Side-chain edits to a minibinder against a Chitinophaga transcriptional regulator

The binder covers a surface of a Chitinophaga transcriptional regulator that comprises a proline-rich loop, its flanking strands and a neighbouring, largely polar helical patch. Nothing here was measured experimentally: both the structures and the effects on binding are computational predictions.

Target sequence: MKSNEKKSERFLDLQRTITAGPDAYKHTILYDCCSIFANKWNLLVLVSLMQETKRNSELLQQIHGISPKMLNESLRKLMSLKMVERMVYPEVPPRVEYSLTDFGRSLSQPLEAILDWHEEWRDKFQSLYR

Starting binder, 73 residues: MSFIEELFKEYGFEDDPEMEFVLELFEEQLKNPGAGPITEDQFVDALKDLLGIDENDPDVEKLRKYYREYMAQ

Modelled complex:
């Protein structure tokens, strides 16, 4: 009973945020989600790093079609969001690796919900792609 | 500005203080190799990993040419 009312209130609050104007978007859940999901490369980098810590060259090799510029831009964005961290090893020559933070890894929960939704609608998606 | 520094900027690391530190460390290691100099393969592999250079990018051969010229001085 109260959980359904909480869901309705949550969507009403979201709608109020949308209608309040551009300054009301800043620092909202909608703004943060768009920052992550609007660029497909951000999501692919996050998924790749869910497996294990990787070097730049390993990410470049695993993510088909990504250019070095797109990869480095995505890494900088995800680091600015504190979802990815860079580790510098001052050996000779230096080595740099990237990994998910606890915050970055927490995205697995909403991603699993999206995967479940996609599976539930598998026949619909297949009819779109032939 | 060195070739390596220019390459870092071309790959988008100009406003990245941590990578600027990595670049300075790498340049110092090249200038002062101590007991263990960096080989050509190590140099190329390190920059491919640091910058995200694709294995088939023509920049890989530019790195090898730069290293060979540097070591010939």
């Amino acid at each position: 009973m109260k959980s359904n009312e909480k869901k309705s209130e949550r969507f009403l609050d979201l709608q109020r945020t949308i209608t309040a104007g551009p300054d009301a978007y800043k620092h909202t859940i909608l703004y943060d989600c768009c920052s992550i999901f609007a660029n497909k490369w951000n999501l692919l980098v996050l998924v790749s790093l869910m497996q294990e810590t990787k070097r730049n060259s390993e990410l470049l090799q695993q993510i088909h079609g990504i250019s070095p510029k797109m990869l480095n831009e995505s890494l900088r964005k995800l680091m600015s969001l504190k979802m990815v961290e860079r580790m510098v090893y001052p050996e000779v020559p230096p080595r740099v690796e990237y990994s998910l933070t606890d915050f970055g890894r927490s995205l697995s929960q909403p991603l699993e919900a999206i995967l479940d939704w996609h599976e539930e609608w598998r026949d619909k998606f297949q009819s779109l792609y032939r | 500005m060195s070739f390596i520094e220019e390459l870092f900027k071309e790959y988008g690391f100009e406003d990245d203080p941590e990578m600027e530190f990595v670049l300075e460390l790498f340049e110092e290691q090249l200038k002062n190799p101590g007991a263990g100099p960096i080989t050509e393969d190590q140099f190329v592999d390190a920059l491919k990993d640091l910058l995200g250079i694709d294995e088939n990018d023509p920049d890989v051969e530019k790195l090898r040419k730069y290293y060979r010229e540097y070591m010939a001085q």

Initially, binder helices 2 and 3 and the intervening Ile38 surround the target loop from Pro90 to Pro94. Binder Asp16 and Glu18 form salt bridges with target Arg86, and binder Asp49 pairs with target Arg55. Binder Tyr11, Gly12 and Phe13 meet the target helix bearing Pro68, Asn72 and Arg76. Each candidate is made from, and compared with, the best design so far.

1. G34S comes out about level with the starting design in the prediction. Neither glycine nor serine at this binder loop position makes a lasting contact with the target, and the edit is not kept.

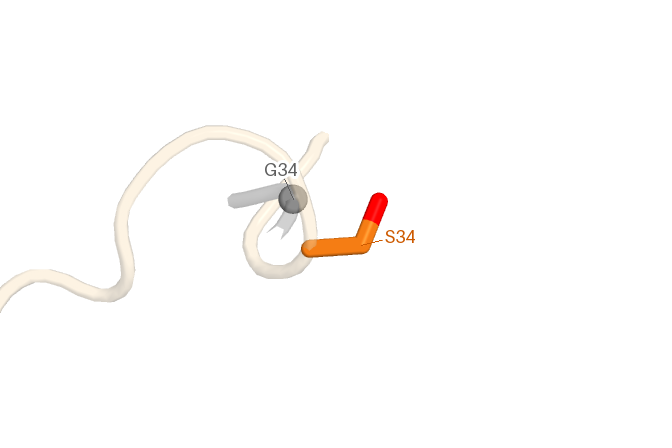
G34S, with no target residue near enough to draw; close-ups show old side chains in gray, new ones in orange and target residues in blue. These views use one predicted model apiece and draw its polar contacts as dashes; a bond that most other predictions lack is treated as absent in the text.

2. With F13N, F26L and Q29K, the candidate comes out behind. Binder loop residue Asn13 only grazes target Asn72, where phenylalanine rested. In helix 2, Leu26 keeps target Pro94 but loses Pro93, while Lys29 loses Pro94 and the hydrogen bond to the target Glu91 backbone. Reduced packing may outweigh new backbone hydrogen bonds elsewhere, though no edit is isolated.

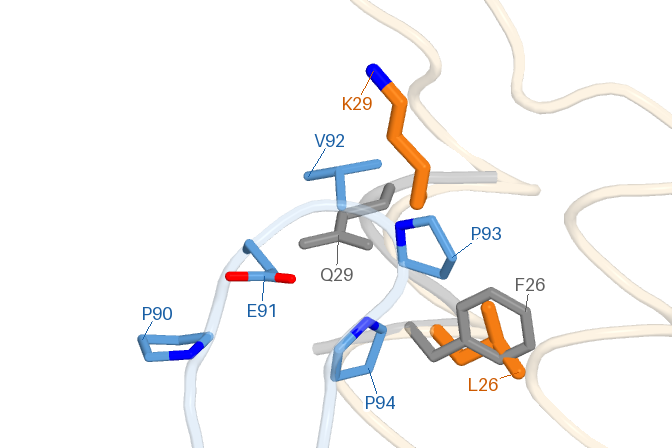
Q29K and F26L beside target residues Pro90 to Pro94.

3. F26G, Q29R and D54S put the candidate far behind. No reliable placement on the target is predicted. Glycine removes the ring that covered target Pro93 and Pro94 and could destabilize binder helix 2, but the other edits may contribute.

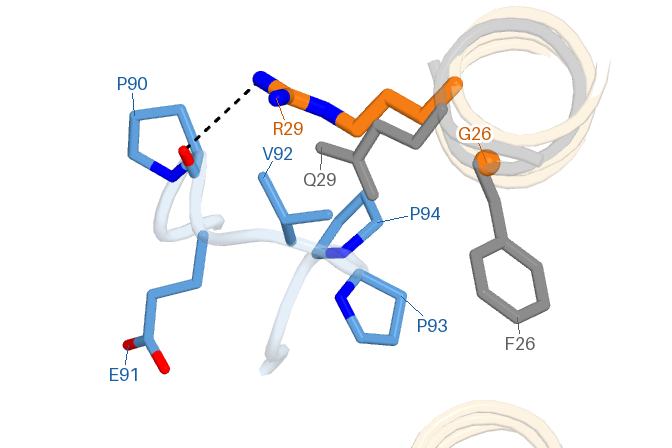
Q29R and F26G with target residues Pro90 to Pro94.

4. The combination L25F, Q29M and A46L also comes out far behind. All three original side chains touch the target loop, and the new complex is too uncertain to interpret. Added bulk and the loss of glutamine's hydrogen-bonding amide are possible causes.

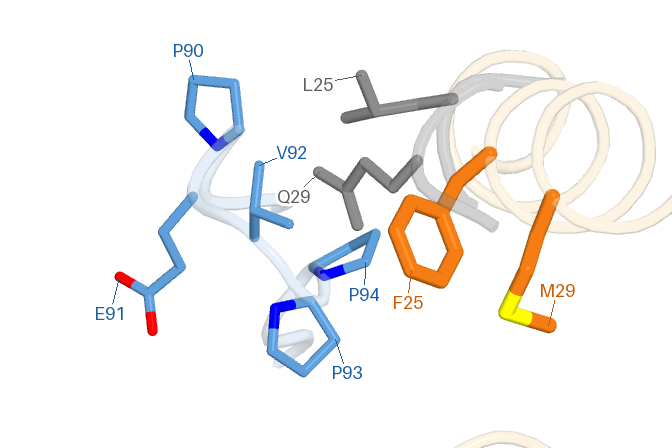
L25F and Q29M with target residues Pro90 to Pro94.

5. E10K, K48M and D54K leave the prediction essentially unchanged and are not carried forward. Binder position 10 still skims target Lys69, Met48 gives up a marginal contact with target Ser57, and Lys54 settles against target Leu60. These peripheral positions appear to tolerate the combined changes in charge.

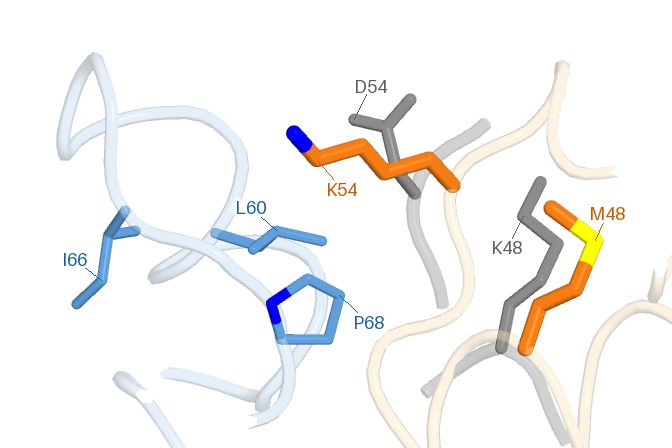
D54K and K48M near target Leu60, Ile66 and Pro68.

6. A46H alone comes out far behind. Alanine in binder helix 3 sits against target Pro93; histidine also reaches Pro94 and hydrogen-bonds to its backbone. However, binder Gln29 loses target Pro94, and binder Ile38 loses target Val92 and Pro93. The larger side chain probably disturbs the fit around the loop.

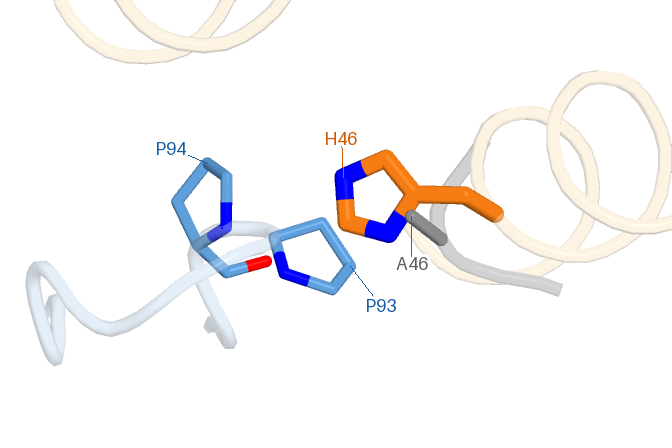
A46H beside target Pro93 and Pro94.

7. The candidate carrying F13Y, V22I and A46L falls far behind. The original residues meet the target's helical patch, strands and loop, but their replacements yield no dependable bound arrangement. Crowding at binder position 46 would agree with candidates 4 and 6, although it is not isolated here.

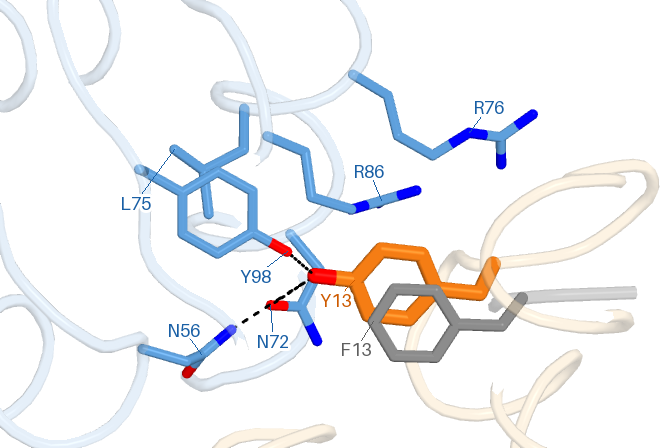
F13Y among target Asn56, Asn72, Leu75, Arg76, Arg86 and Tyr98.

8. I38M comes out roughly even and is not kept. Isoleucine in this binder loop lies against target Val92 and Pro93, whereas methionine only brushes Pro93. These contacts seem dispensable, so their loss alone is unlikely to explain candidate 6.

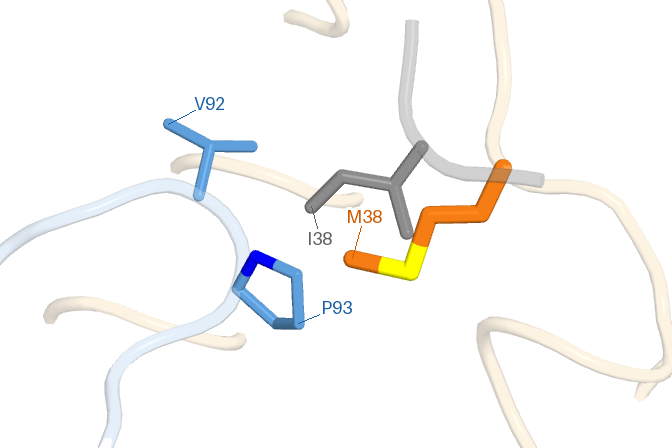
I38M near target Val92 and Pro93.

9. Together, M19A, V22E and L50Y come out far behind. The original side chains all touch target Val96, and the edited binder cannot be placed with confidence. Shrinking one, charging another and enlarging the third plausibly disrupts this nonpolar cluster.

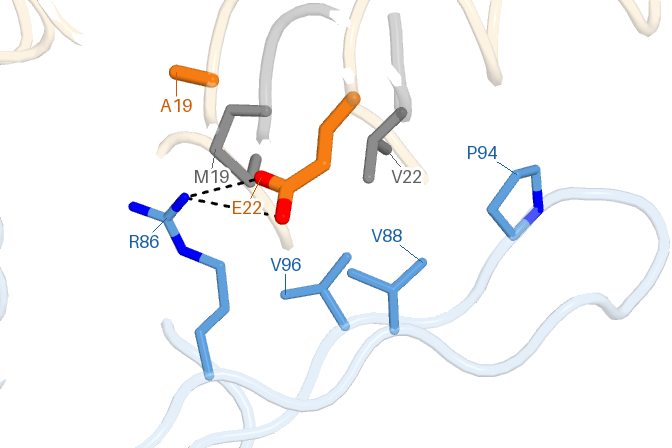
V22E and M19A with target Arg86, Val88, Pro94 and Val96.

10. The prediction puts L25Y behind. Tyrosine in binder helix 2 retains leucine's contacts with target Pro90 and Pro94 and adds hydrogen bonds to the Pro90 and Glu91 backbone. Meanwhile, binder Gln29 loses its bond to target Glu91 and its contact with Pro94, and binder Ile38 loses target Pro93. The ring may compete with its neighbours for the loop.

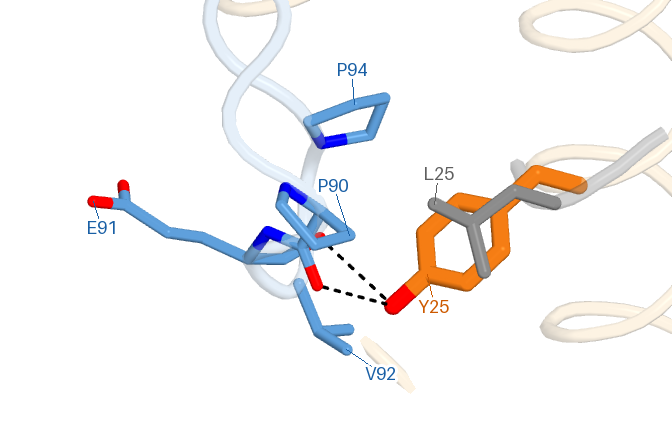
L25Y beside target Pro90, Glu91, Val92 and Pro94.

11. G12P, L25A and L51A leave the candidate far behind. Binder Pro12 touches target Arg76 without glycine's backbone hydrogen bond, and its neighbours Tyr11 and Phe13 lose their hold on the target helix. Binder Ala25 no longer reaches the target loop, while position 51 remains marginal. Losses in either region could be responsible.

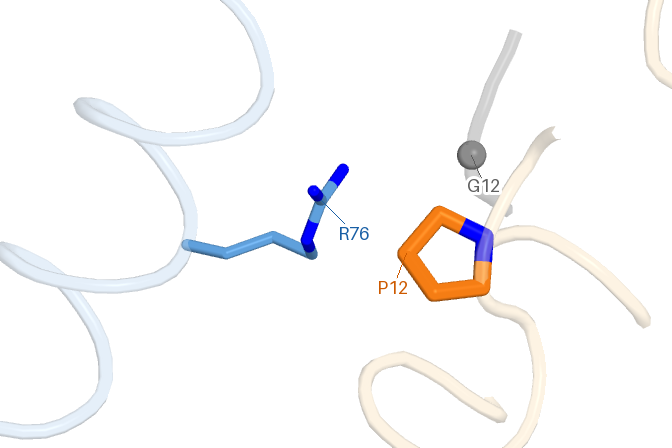
G12P beside target Arg76.

12. L50I comes out ahead in the prediction and replaces the starting design as the best design so far. In binder helix 3, isoleucine keeps leucine's contact with target Val96, adds Pro94 and makes a backbone hydrogen bond to target Asn56. Binder Phe21 gains target Val88, although binder Val22 and Phe26 lose target Pro94 and Pro93, respectively. Branching nearer the backbone may fit this nonpolar surface better without adding volume.

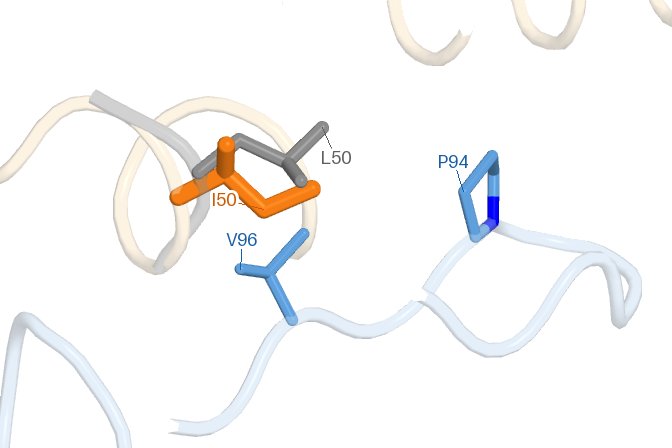
L50I beside target Pro94 and Val96.

13. Added to the Ile50 design, E18H, L25F and L51F come out behind. Binder His18 loses the salt bridge to target Arg86, and position 51 loses a backbone hydrogen bond to target Asn72. Binder Phe25 covers target Val92 to Pro94, while binder Gln29 loses its loop contacts. Despite packing gains elsewhere, this resembles candidate 10, though the edits cannot be separated.

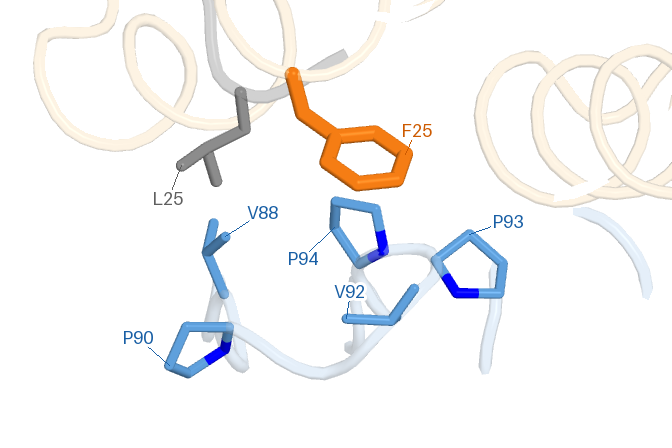
L25F with target Val88, Pro90, Val92, Pro93 and Pro94.

14. With M1P, E18Q and K65R, the candidate comes out ahead, and all three edits are carried forward. In binder helix 2, Gln18 still lies against target Arg86 but trades the salt bridge for a hydrogen bond to its backbone. Binder positions 1 and 65 make no persistent target contact before or after. The exchange at Arg86 is a plausible explanation, but effects within the binder cannot be excluded.

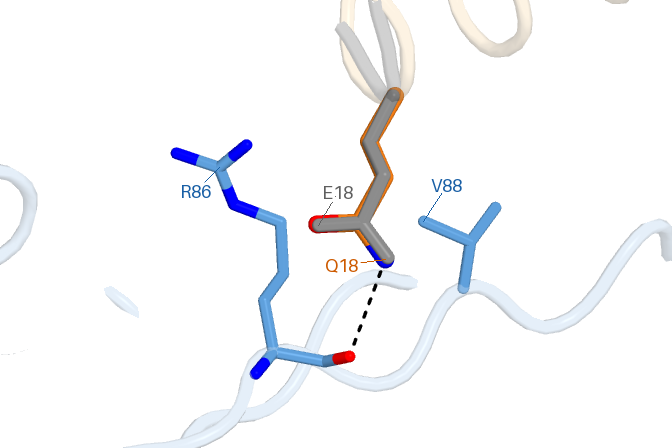
E18Q beside target Arg86 and Val88.

15. F26Y comes out far behind the best design so far. Phenylalanine in binder helix 2 touches target Pro94, and tyrosine touches both Pro93 and Pro94, so the contacts do not explain the result. Burying an unpaired hydroxyl is one possible cost.

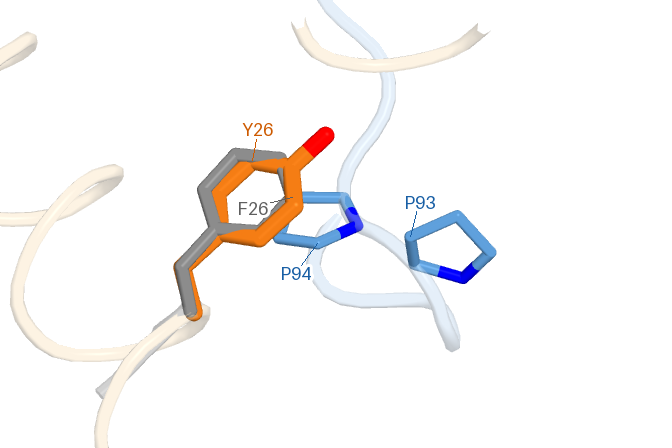
F26Y beside target Pro93 and Pro94.

16. E14D finishes about level and is not kept. Neither acidic side chain in this binder loop engages the target steadily, and a new contact between binder Phe21 and target Pro90 brings no evident benefit.

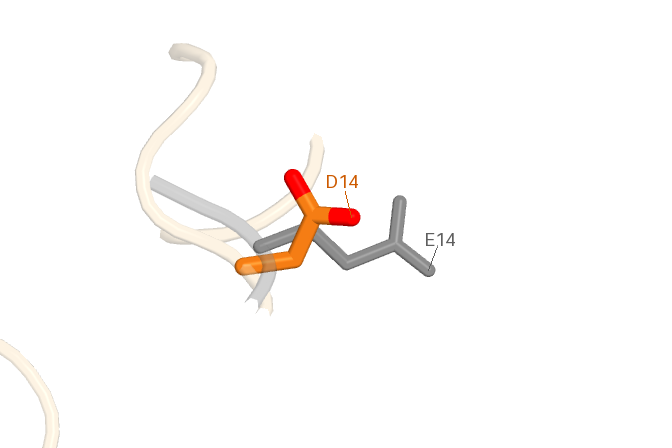
E14D, with no target residue near enough to draw.

The best design overall is candidate 14, which carries M1P, E18Q, L50I and K65R. It comes out far ahead of the start in the prediction, with a confidently modelled interface.

Final binder: PSFIEELFKEYGFEDDPQMEFVLELFEEQLKNPGAGPITEDQFVDALKDILGIDENDPDVEKLRRYYREYMAQ

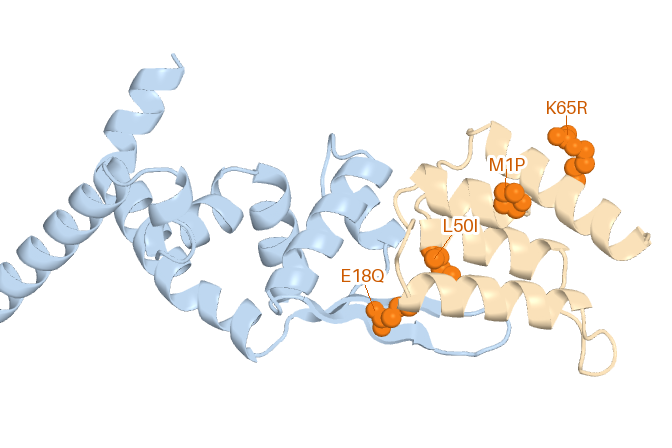
The final complex, with the target in pale blue, the binder in pale orange and side chains that differ from the start as orange spheres.

The predictions favor a closely fitted, mostly nonpolar surface around target Pro90 to Val96. On the binder, this means leucine at 25, phenylalanine at 26, a small alanine at 46 and isoleucine at 50, the only gain traced to a single edit. Binder Phe21 and Val22 cover target Val88.

Polar contacts complete the favored interface. Binder Gln18 and Gln29 hydrogen-bond to the target backbone, and binder residues 11 to 13 hold the target helix, partly through their own backbone. Binder Asp16 and Asp49, which no candidate varies, pair with target Arg86 and Arg55.

The predictions disfavor tyrosine at binder position 25 or 26 and histidine at 46, even though each adds contacts of its own. Combined edits also argue, less directly, against leucine at 46, proline at 12, charge at 22 and replacement of Gln29. Around this loop, preserving the fit of neighbouring side chains appears to matter more than adding contacts.